# Redesigning a minibinder against a Capnocytophaga ribonuclease

The target is an extracellular ribonuclease from Capnocytophaga.

Target sequence: MKKLLIISSLITFIACGGENLKENPNDPYKKIEEIQKRKEAYTPHLPINYQKITVPSKLKYYYQSINFNKNGEALKEDLAILTITKHTKILAYGERHPFLEKANADPNNPQNILLVYTGESRPKSHIQKRYNSQGDVNTEHIYPQSYLKKYNNPESPLGDLHHLQYIDSNMNSSRGNLPYGEGKGEANRSTKGKFWYPSDEYKGDIARMIMYMYLRYNLPWNHVSTEGIGLFLKWNAEDRVSPLELQRNNEIEQAQGNRNPFIDNPYLATKIFGEIKNYSPENSWK

Starting binder sequence: MKMIVILGLHELRKDEEVLELFKKGEILAIFKKYAEGKISKEELKKNIKKVLKKEGKSELYEDFKAYIELVSFMKNKKELRIVVRVMEELAK

A model of the two together, with the target as the first chain:
């Protein structure tokens, strides 16, 4: 087996000479090598040295019980308990609109909300209209609804504002329940339609919402990524926290009591889960 | 963590009699022993009933039965520890 692999690789290289352009994509050894490289590229590791963090004074009321000298599973458990116990108002999905409208409000146009993936400002009057679906706005479940329903719980994560967004109706249909995956530019179905790429602008937002859903609910990664948590750790590092995320976190705290800690400081993901090599997120609490 | 766990635990803050018994610490200590594997489900039930009888609150056993069933459904030590720590935090 290994002798055949070595001989096959040498013959292919010699036969192609200076023509490294025509790799056979169906070569089983190239496929195995690509799979292993991909796994390594998305395998998180805990840093050797952790950056210091200082909770901002305006957030001390929320985080005062947490010992941030802890890392790994110990810190994850403490932050999970905080996130659960501060979730003092469990909203039903049908109760979302008054609060989600505030969370996603366009600060430059108070009659409008901002749509996920595109950042488009659209009038609130377009939210789920019965008479005309053109330009209709739906609610996007960042963690797909189809996977949440199986938990058979009246207070399932379906109503958790920290993962709900407003979305264009046609785009909502296009995403469906696809797992997230790499792409570039605007939101689209990437990798020959296998994955949803949330855009260069929104990949960080998605990552932080999915990590919240894990922290709060212990939801599986495999429904949202074939690369597991590593995809979201990479996106969390590549795309800084947006003004909309800060606005949402503050408004959602008012509505349901708890905060998304990965928006408050993306570096908490490193302290809990680790990071992808060469992809260190911003530390907002220097 | 299970969604049923999360909902049931938040209802703890709304039931003052049950909450006051958790705040006293004996009930919570029994749940902690169960989470640590030091007592069985039957011992958990027995010890809760004993505390309730001592407090003159035996009628509350049906309320505590829900929490007993909840922790007994946890599959692993990590989940069980988190549930009990949530109980502890809510009782503060």
């Amino acid at each position: 087996m290994k002798k055949l692999l070595i001989i096959s690789s040498l013959i292919t290289f010699i036969a192609c000479g200076g023509e490294n352009l025509k790799e056979n994509p169906n070569d089983p050894y190239k496929k195995i090598e690509e799979i292993q490289k991909r796994k390594e590229a998305y395998t998180p590791h805990l840093p050797i040295n952790y950056q210091k963090i200082t909770v901002p004074s305006k957030l001390k009321y929320y985080y005062q019980s947490i010992n941030f000298n802890k890392n790994g599973e110990a810190l994850k458990e403490d932050l999970a308990i905080l996130t659960i116990t501060k979730h003092t108002k469990i909203l039903a999905y049908g109760e979302r609109h008054p609060f989600l409208e505030k969370a996603n409000a366009d600060p430059n146009n108070p009659q409008n909300i901002l749509l996920v993936y595109t950042g488009e400002s659209r009038p609130k009057s377009h939210i789920q209209k019965r008479y005309n679906s053109q330009g209709d706005v739906n609610t996007e479940h960042i963690y797909p609804q189809s996977y949440l329903k199986k938990y058979n719980n009246p207070e399932s994560p379906l109503g958790d504002l920290h993962h709900l967004q407003y979305i264009d109706s046609n785009m909502n249909s296009s995403r469906g329940n696809l797992p997230y995956g790499e792409g570039k530019g605007e939101a689209n179905r990437s990798t020959k339609g296998k994955f949803w790429y949330p855009s260069d602008e929104y990949k960080g937002d998605i990552a932080r919402m999915i990590m919240y859903m894990y922290l709060r609910y212990n939801l599986p990664w495999n429904h949202v990524s074939t690369e597991g948590i590593g995809l979201f750790l990479k996106w969390n590092a590549e795309d800084r926290v947006s003004p909309l995320e800060l606005q949402r976190n503050n408004e959602i705290e008012q509505a349901q009591g708890n905060r998304n800690p990965f928006i408050d400081n993306p570096y908490l993901a490193t302290k809990i889960f680790g990071e992808i090599k060469n992809y260190s997120p911003e530390n907002s609490w220097k | 963590m299970k969604m049923i766990v999360i909902l049931g635990l938040h209802e703890l803050r709304k039931d003052e009699e049950v909450l006051e018994l958790f705040k006293k610490g004996e009930i919570l200590a029994i749940f902690k022993k169960y989470a640590e594997g030091k007592i069985s489900k039957e011992e958990l039930k027995k010890n809760i009933k004993k505390v309730l009888k001592k407090e003159g609150k035996s009628e509350l056993y049906e309320d505590f039965k829900a929490y007993i069933e909840l922790v007994s459904f946890m599959k692993n030590k990590k989940e069980l520890r988190i549930v009990v720590r949530v109980m502890e935090e809510l009782a503060k």

Every structure and binding outcome here comes from computation rather than experiment.

## 1. Leu7 to Arg and His10 to Trp

Do you expect Leu7 to Arg and His10 to Trp, both in the binder's first helix, to push affinity up or down?

Prediction: Down.

In the starting binder, Leu7 rests against target Glu155, while His10 touches target Ile84 and hydrogen-bonds to the backbone of Ile84 and His87. The mutant cannot be placed reliably on the target, so its contacts are unknown, and neither substitution can be blamed alone. The starting design remains the template, the best design so far and the basis for the next mutant.

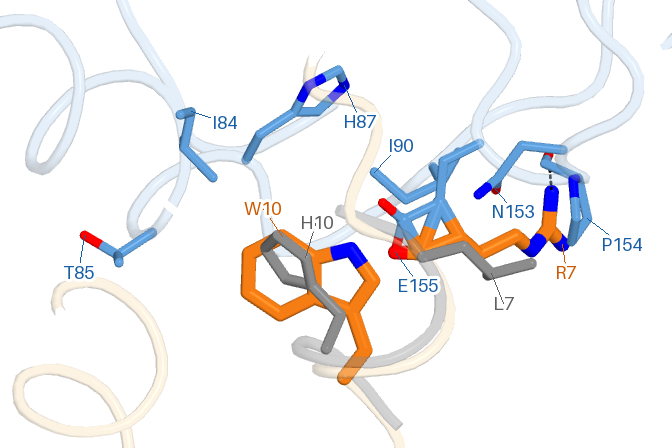
Leu7 to Arg and His10 to Trp, with old side chains in gray, new ones in orange, and target residues including Ile84, His87 and Glu155 in blue. Only one of the repeated predictions is pictured each time, with dashes for its possible hydrogen bonds; the text follows the consensus of the predictions, so the two can differ.

## 2. Arg85 to Phe

Which label fits the modelled effect of Arg85 to Phe, in the binder's sixth helix: beneficial, detrimental or neutral?

Prediction: Detrimental, and strongly so.

Arg85 forms salt bridges with target Glu77 and Asp78 and also lies against target Ile81. Phenylalanine has no charge to offer the two acids, which probably explains why the mutant finds no convincing binding position. Arg85 stays.

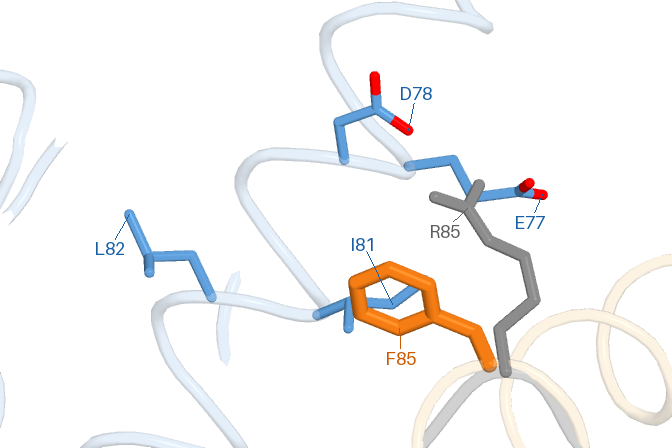
Arg85 to Phe, overlaid on the earlier design's pose, beside target Glu77, Asp78 and Ile81.

## 3. Leu7 to Asp and Glu55 to Asp

Is predicted binding diminished when the binder carries Leu7 to Asp and Glu55 to Asp?

Prediction: No; it is enhanced.

Where Leu7 simply leaned on target Glu155, Asp7 makes a salt bridge with target Arg216, hydrogen-bonds to Ser156 and touches Ile90. Nearby, binder Met3 gains contact with target Pro154, while binder His10 loses its packing against target Ile84.

Position 55, in the fourth helix, has no lasting target contact before or after. The new polar pairings make Asp7 the likelier cause, although this mutant does not separate the two. Both substitutions enter the template.

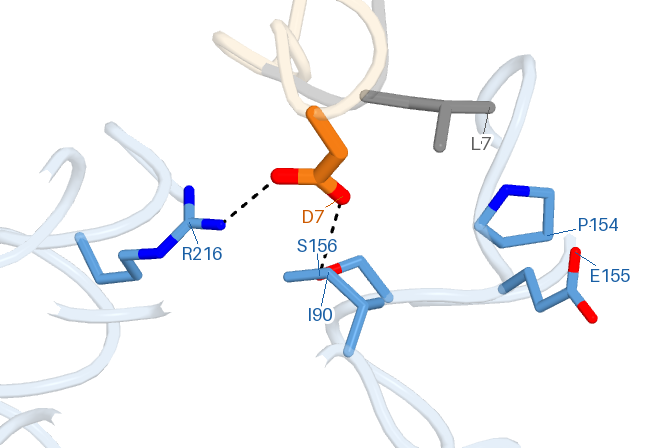
Leu7 to Asp among target Ile90, Glu155, Ser156 and Arg216.

## 4. Met3 to Gln and Lys78 to Arg

In which direction do the binder substitutions Met3 to Gln and Lys78 to Arg push computed binding?

Prediction: Downward.

Met3, in the first helix, nestles among target Tyr151, Pro154, Pro157 and Leu219. Gln3 keeps Tyr151, reaches target Ser156 and Tyr217 and hydrogen-bonds to Arg216, but gives up both prolines and the leucine. In the sixth helix, Arg78 keeps lysine's salt bridge with target Glu73 but sits near the like charge of target Lys76. Binder Arg81 and Ile82 also lose packing against target Glu77 and Ile81, respectively.

Lost nonpolar contact and charge repulsion could each contribute. Neither substitution is kept.

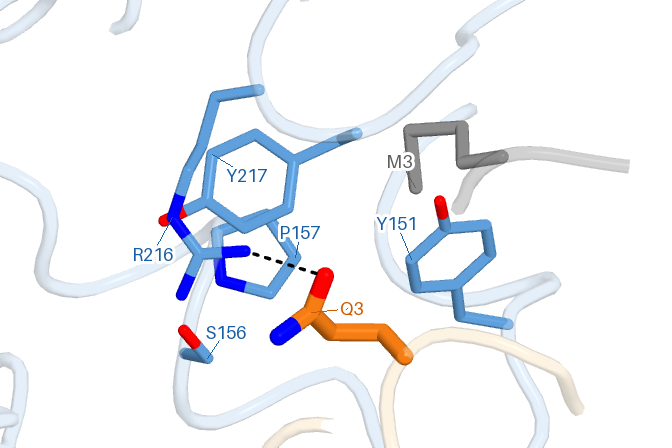
Met3 to Gln, with the old binder overlaid on the new pose, near target Tyr151, Ser156, Arg216 and Tyr217.

## 5. His10 to Leu

What is your guess: does His10 to Leu move the binder's predicted affinity up or down?

Prediction: Up.

In the template, His10 hydrogen-bonds to the backbone of target Ile84 and His87 and touches Thr85. Leucine's side chain cannot make those bonds and settles against Ile84 instead. Other contacts appear too: binder Met3 with target Tyr217, binder Asp7 with target Pro154, and binder Arg85 with target Asp78.

Interface hydrogen bonds must repay the cost of taking polar groups out of water, so a well-fitting nonpolar side chain may be the better bargain here. Leu10 joins the template.

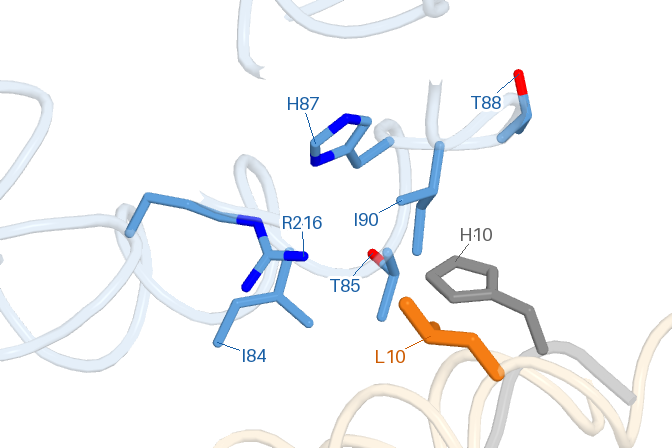
His10 to Leu beside target Ile84, Thr85 and His87.

## 6. Met3 to Ile

Choose one label for the expected effect of binder Met3 to Ile: beneficial, detrimental or neutral?

Prediction: Beneficial.

Met3 now contacts target Pro154 and Tyr217. Ile3 holds both and adds Pro157, although binder Asp7 slips away from Pro154. Isoleucine is branched and less flexible than methionine, which may suit this patch of proline and tyrosine rings. Ile3 is carried forward.

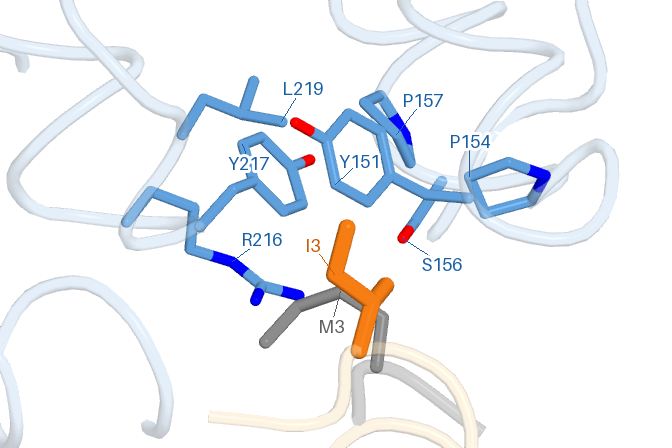
Met3 to Ile among target Pro154, Pro157 and Tyr217.

## 7. Arg85 to Trp

Is modelled binding diminished in the binder's Arg85 to Trp mutant?

Prediction: Yes, greatly diminished.

Arg85 lies against target Glu77, Asp78 and Ile81 and pairs with both acids. With tryptophan, no trustworthy bound arrangement emerges. As with phenylalanine, aromatic bulk seems to be no replacement for a positive charge, and the template keeps arginine.

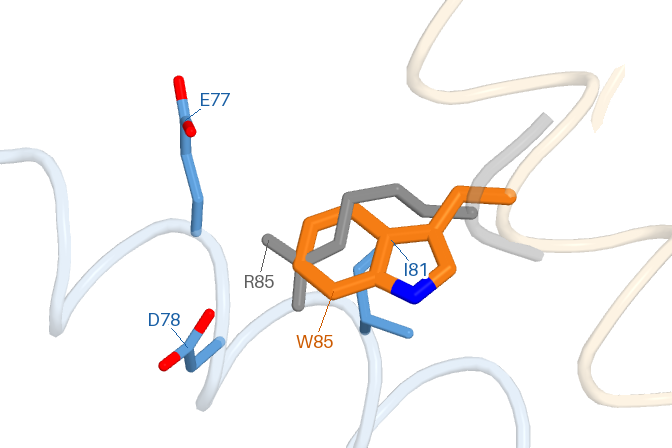
Arg85 to Trp next to target Glu77, Asp78 and Ile81.

## 8. Val86 to Ala and Leu90 to Ile

Which way do Val86 to Ala and Leu90 to Ile, both in the binder's sixth helix, push predicted binding?

Prediction: Sharply downward.

Val86 only grazes target Ile81, Ile84 and Thr85, and the shorter alanine no longer reaches Ile84. Binder Leu90 sits against target Thr85, which its replacement merely brushes. Binder Arg13 also loses a hydrogen bond to the backbone of target His87, and binder Arg85 loses packing against target Asp78. Several small losses may be adding up, but this mutant alone cannot divide the blame. The template is unchanged.

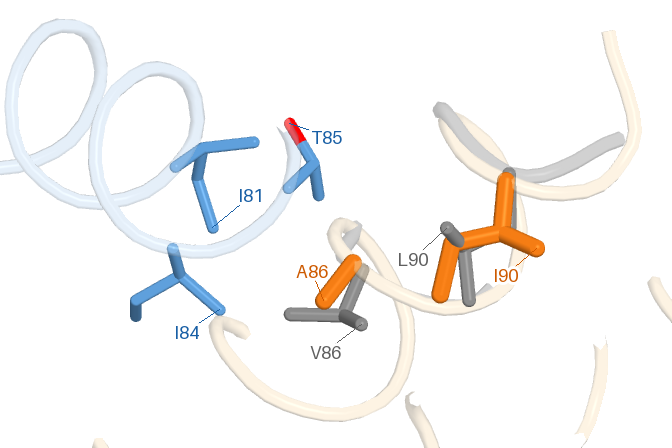
Val86 to Ala and Leu90 to Ile opposite target Ile81, Ile84 and Thr85.

## 9. Val86 to Ala

Would you expect Val86 to Ala, on its own, to send the binder's affinity up or down?

Prediction: Down, though less than the double substitution.

Ala86 again loses the light touch on target Ile84 while still skimming Ile81 and Thr85, and binder Arg85 again loses packing against target Asp78. Valine's bulk may help seat this stretch of helix despite its faint contacts. Val86 stays.

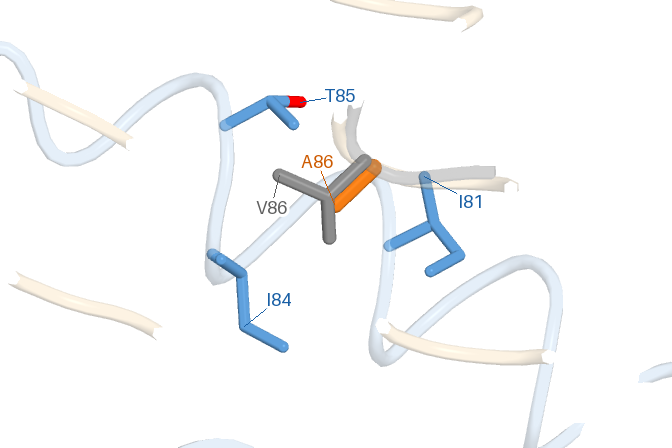
Val86 to Ala facing target Ile81, Ile84 and Thr85.

## 10. Asp7 to Leu

Is Asp7 to Leu, which restores the binder's original residue, beneficial, detrimental or neutral for computed binding?

Prediction: Highly detrimental.

Leu7 touches target Ser156 but can form neither the hydrogen bond to it nor the salt bridge with target Arg216. Binder Ile3, Ile82 and Arg85 also lose packing against target Pro154, Ile81 and Asp78, respectively. Because binder Asp55 is still present, this reversal isolates position 7 and supports Asp7 as the source of the third mutant's gain. Asp7 is retained.

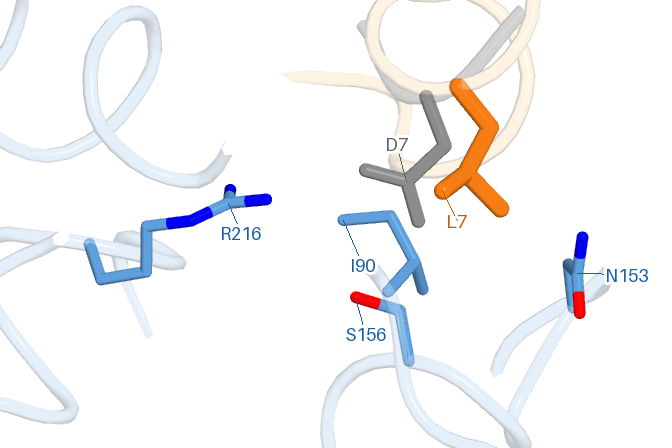
Asp7 to Leu near target Ile90, Ser156 and Arg216.

## 11. Ile48 to Val and Val86 to Ala

Does a binder with both Ile48 to Val and Val86 to Ala show diminished predicted binding?

Prediction: Yes, diminished.

Position 48, in the fourth helix, makes no consistent target contact with either side chain. The interface changes repeat those of Val86 to Ala alone: position 86 loses target Ile84, and binder Arg85 loses packing against target Asp78. The alanine probably accounts for the drop, and neither substitution is adopted.

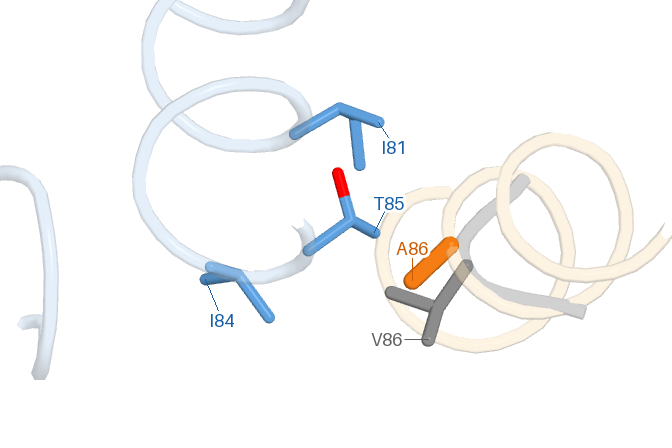
Val86 to Ala in this double mutant, with target Ile81, Ile84 and Thr85.

## 12. Leu90 to Ile

In which direction does binder Leu90 to Ile, by itself, push modelled binding?

Prediction: Nowhere; it stays about the same.

Leu90 rests on target Thr85, whereas isoleucine makes no persistent target contact. That contact appears dispensable while binder Val86 is present, although the eighth mutant's steeper fall suggests it matters more once the valine is trimmed. With no clear gain, the template keeps Leu90.

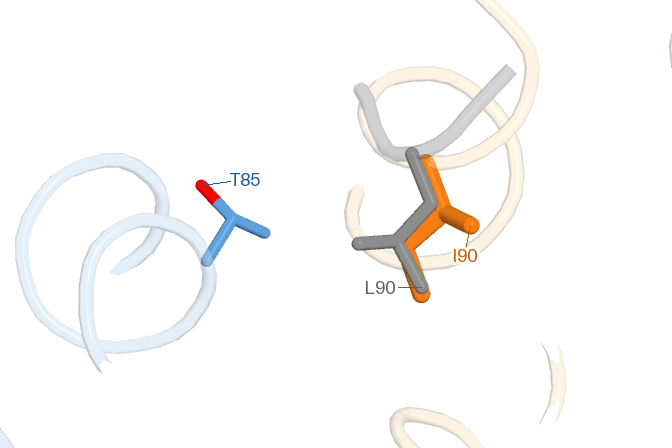
Leu90 to Ile beside target Thr85.

## 13. Asp7 to Ser

In your view, does Asp7 to Ser take the binder's computed affinity up or down?

Prediction: Down, by a wide margin.

Serine is polar but short and uncharged. It loses the salt bridge with target Arg216, and the hydrogen bond to target Ser156 fades to a glancing contact. The binder also shifts: its Ile3 trades target Pro154 for Tyr151 and Leu219, its Val86 settles onto target Ile84, and its Arg85 loses packing against target Asp78. The new contacts apparently cannot make up for the lost ones, so Asp7 stays.

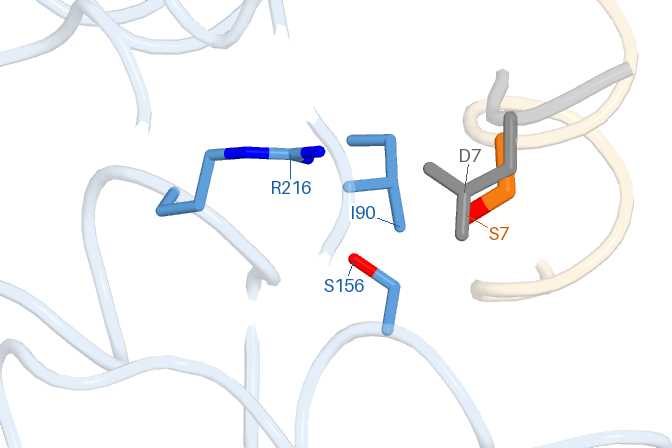
Asp7 to Ser with target Ile90, Ser156 and Arg216.

## 14. Asp7 to Phe

Which label would you expect for binder Asp7 to Phe: beneficial, detrimental or neutral?

Prediction: Severely detrimental.

The ring lies against target Ile90, Pro154 and Ser156, but aspartate's salt bridge and hydrogen bond are gone. Binder Val86 gains packing against target Ile84, while binder Ile3 and Arg85 lose theirs against target Pro154 and Glu77, respectively. Filling the space seems to matter less here than matching the charge of target Arg216. The template stands.

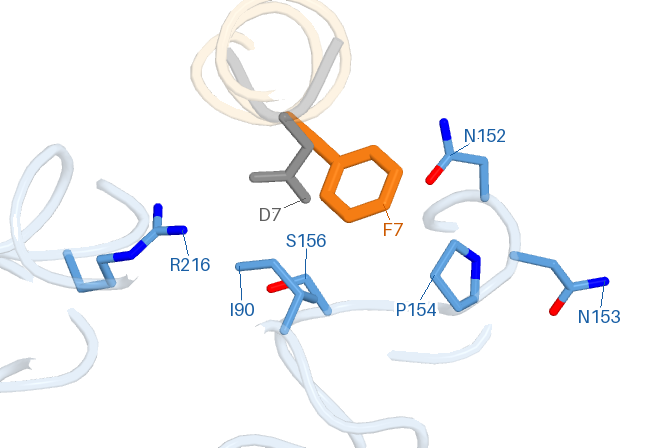
Asp7 to Phe among target Ile90, Pro154, Ser156 and Arg216.

## What this target wants from a binder

The best design overall is the sixth mutant, which carries Met3 to Ile, Leu7 to Asp, His10 to Leu and Glu55 to Asp. It is predicted to bind far better than the starting design, and its interface is modelled with confidence.

Final binder sequence: MKIIVIDGLLELRKDEEVLELFKKGEILAIFKKYAEGKISKEELKKNIKKVLKKDGKSELYEDFKAYIELVSFMKNKKELRIVVRVMEELAK

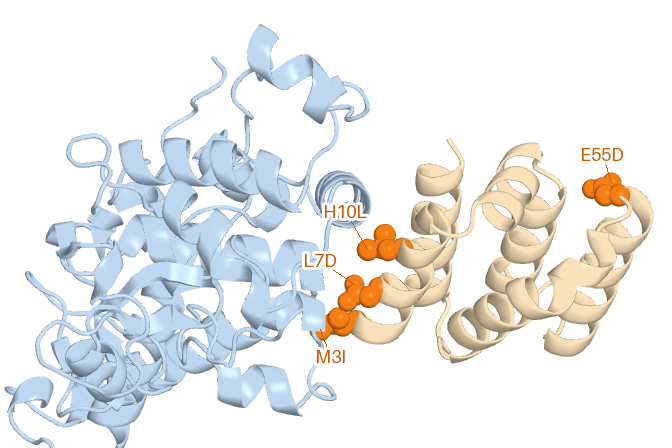
The whole final complex, with the target in pale blue, the binder in pale orange and the side chains that differ from the start as orange spheres.

On the binder's first helix, the predictions favor an acid flanked by nonpolar side chains. Asp7 pairs with target Arg216 and Ser156, and leucine, serine and phenylalanine all fare far worse there. To one side, binder Ile3 fits against target Pro154, Pro157 and Tyr217 and outperforms methionine. To the other, binder Leu10 outperforms histidine and joins binder Ile6 on target Ile84. Binder Arg13, never varied, adds hydrogen bonds to the backbone of target Thr85 and His87.

On the sixth helix, they favor positive charge facing the target's acids. Binder Arg85 bridges target Glu77 and Asp78, with binder Arg81 also pairing with Glu77. Valine is preferred to alanine at binder position 86, while position 90 accepts leucine or isoleucine as long as that valine remains.

The changes to avoid, according to these predictions, are removing the negative charge at binder position 7, putting an aromatic ring in place of Arg85, and shrinking Val86.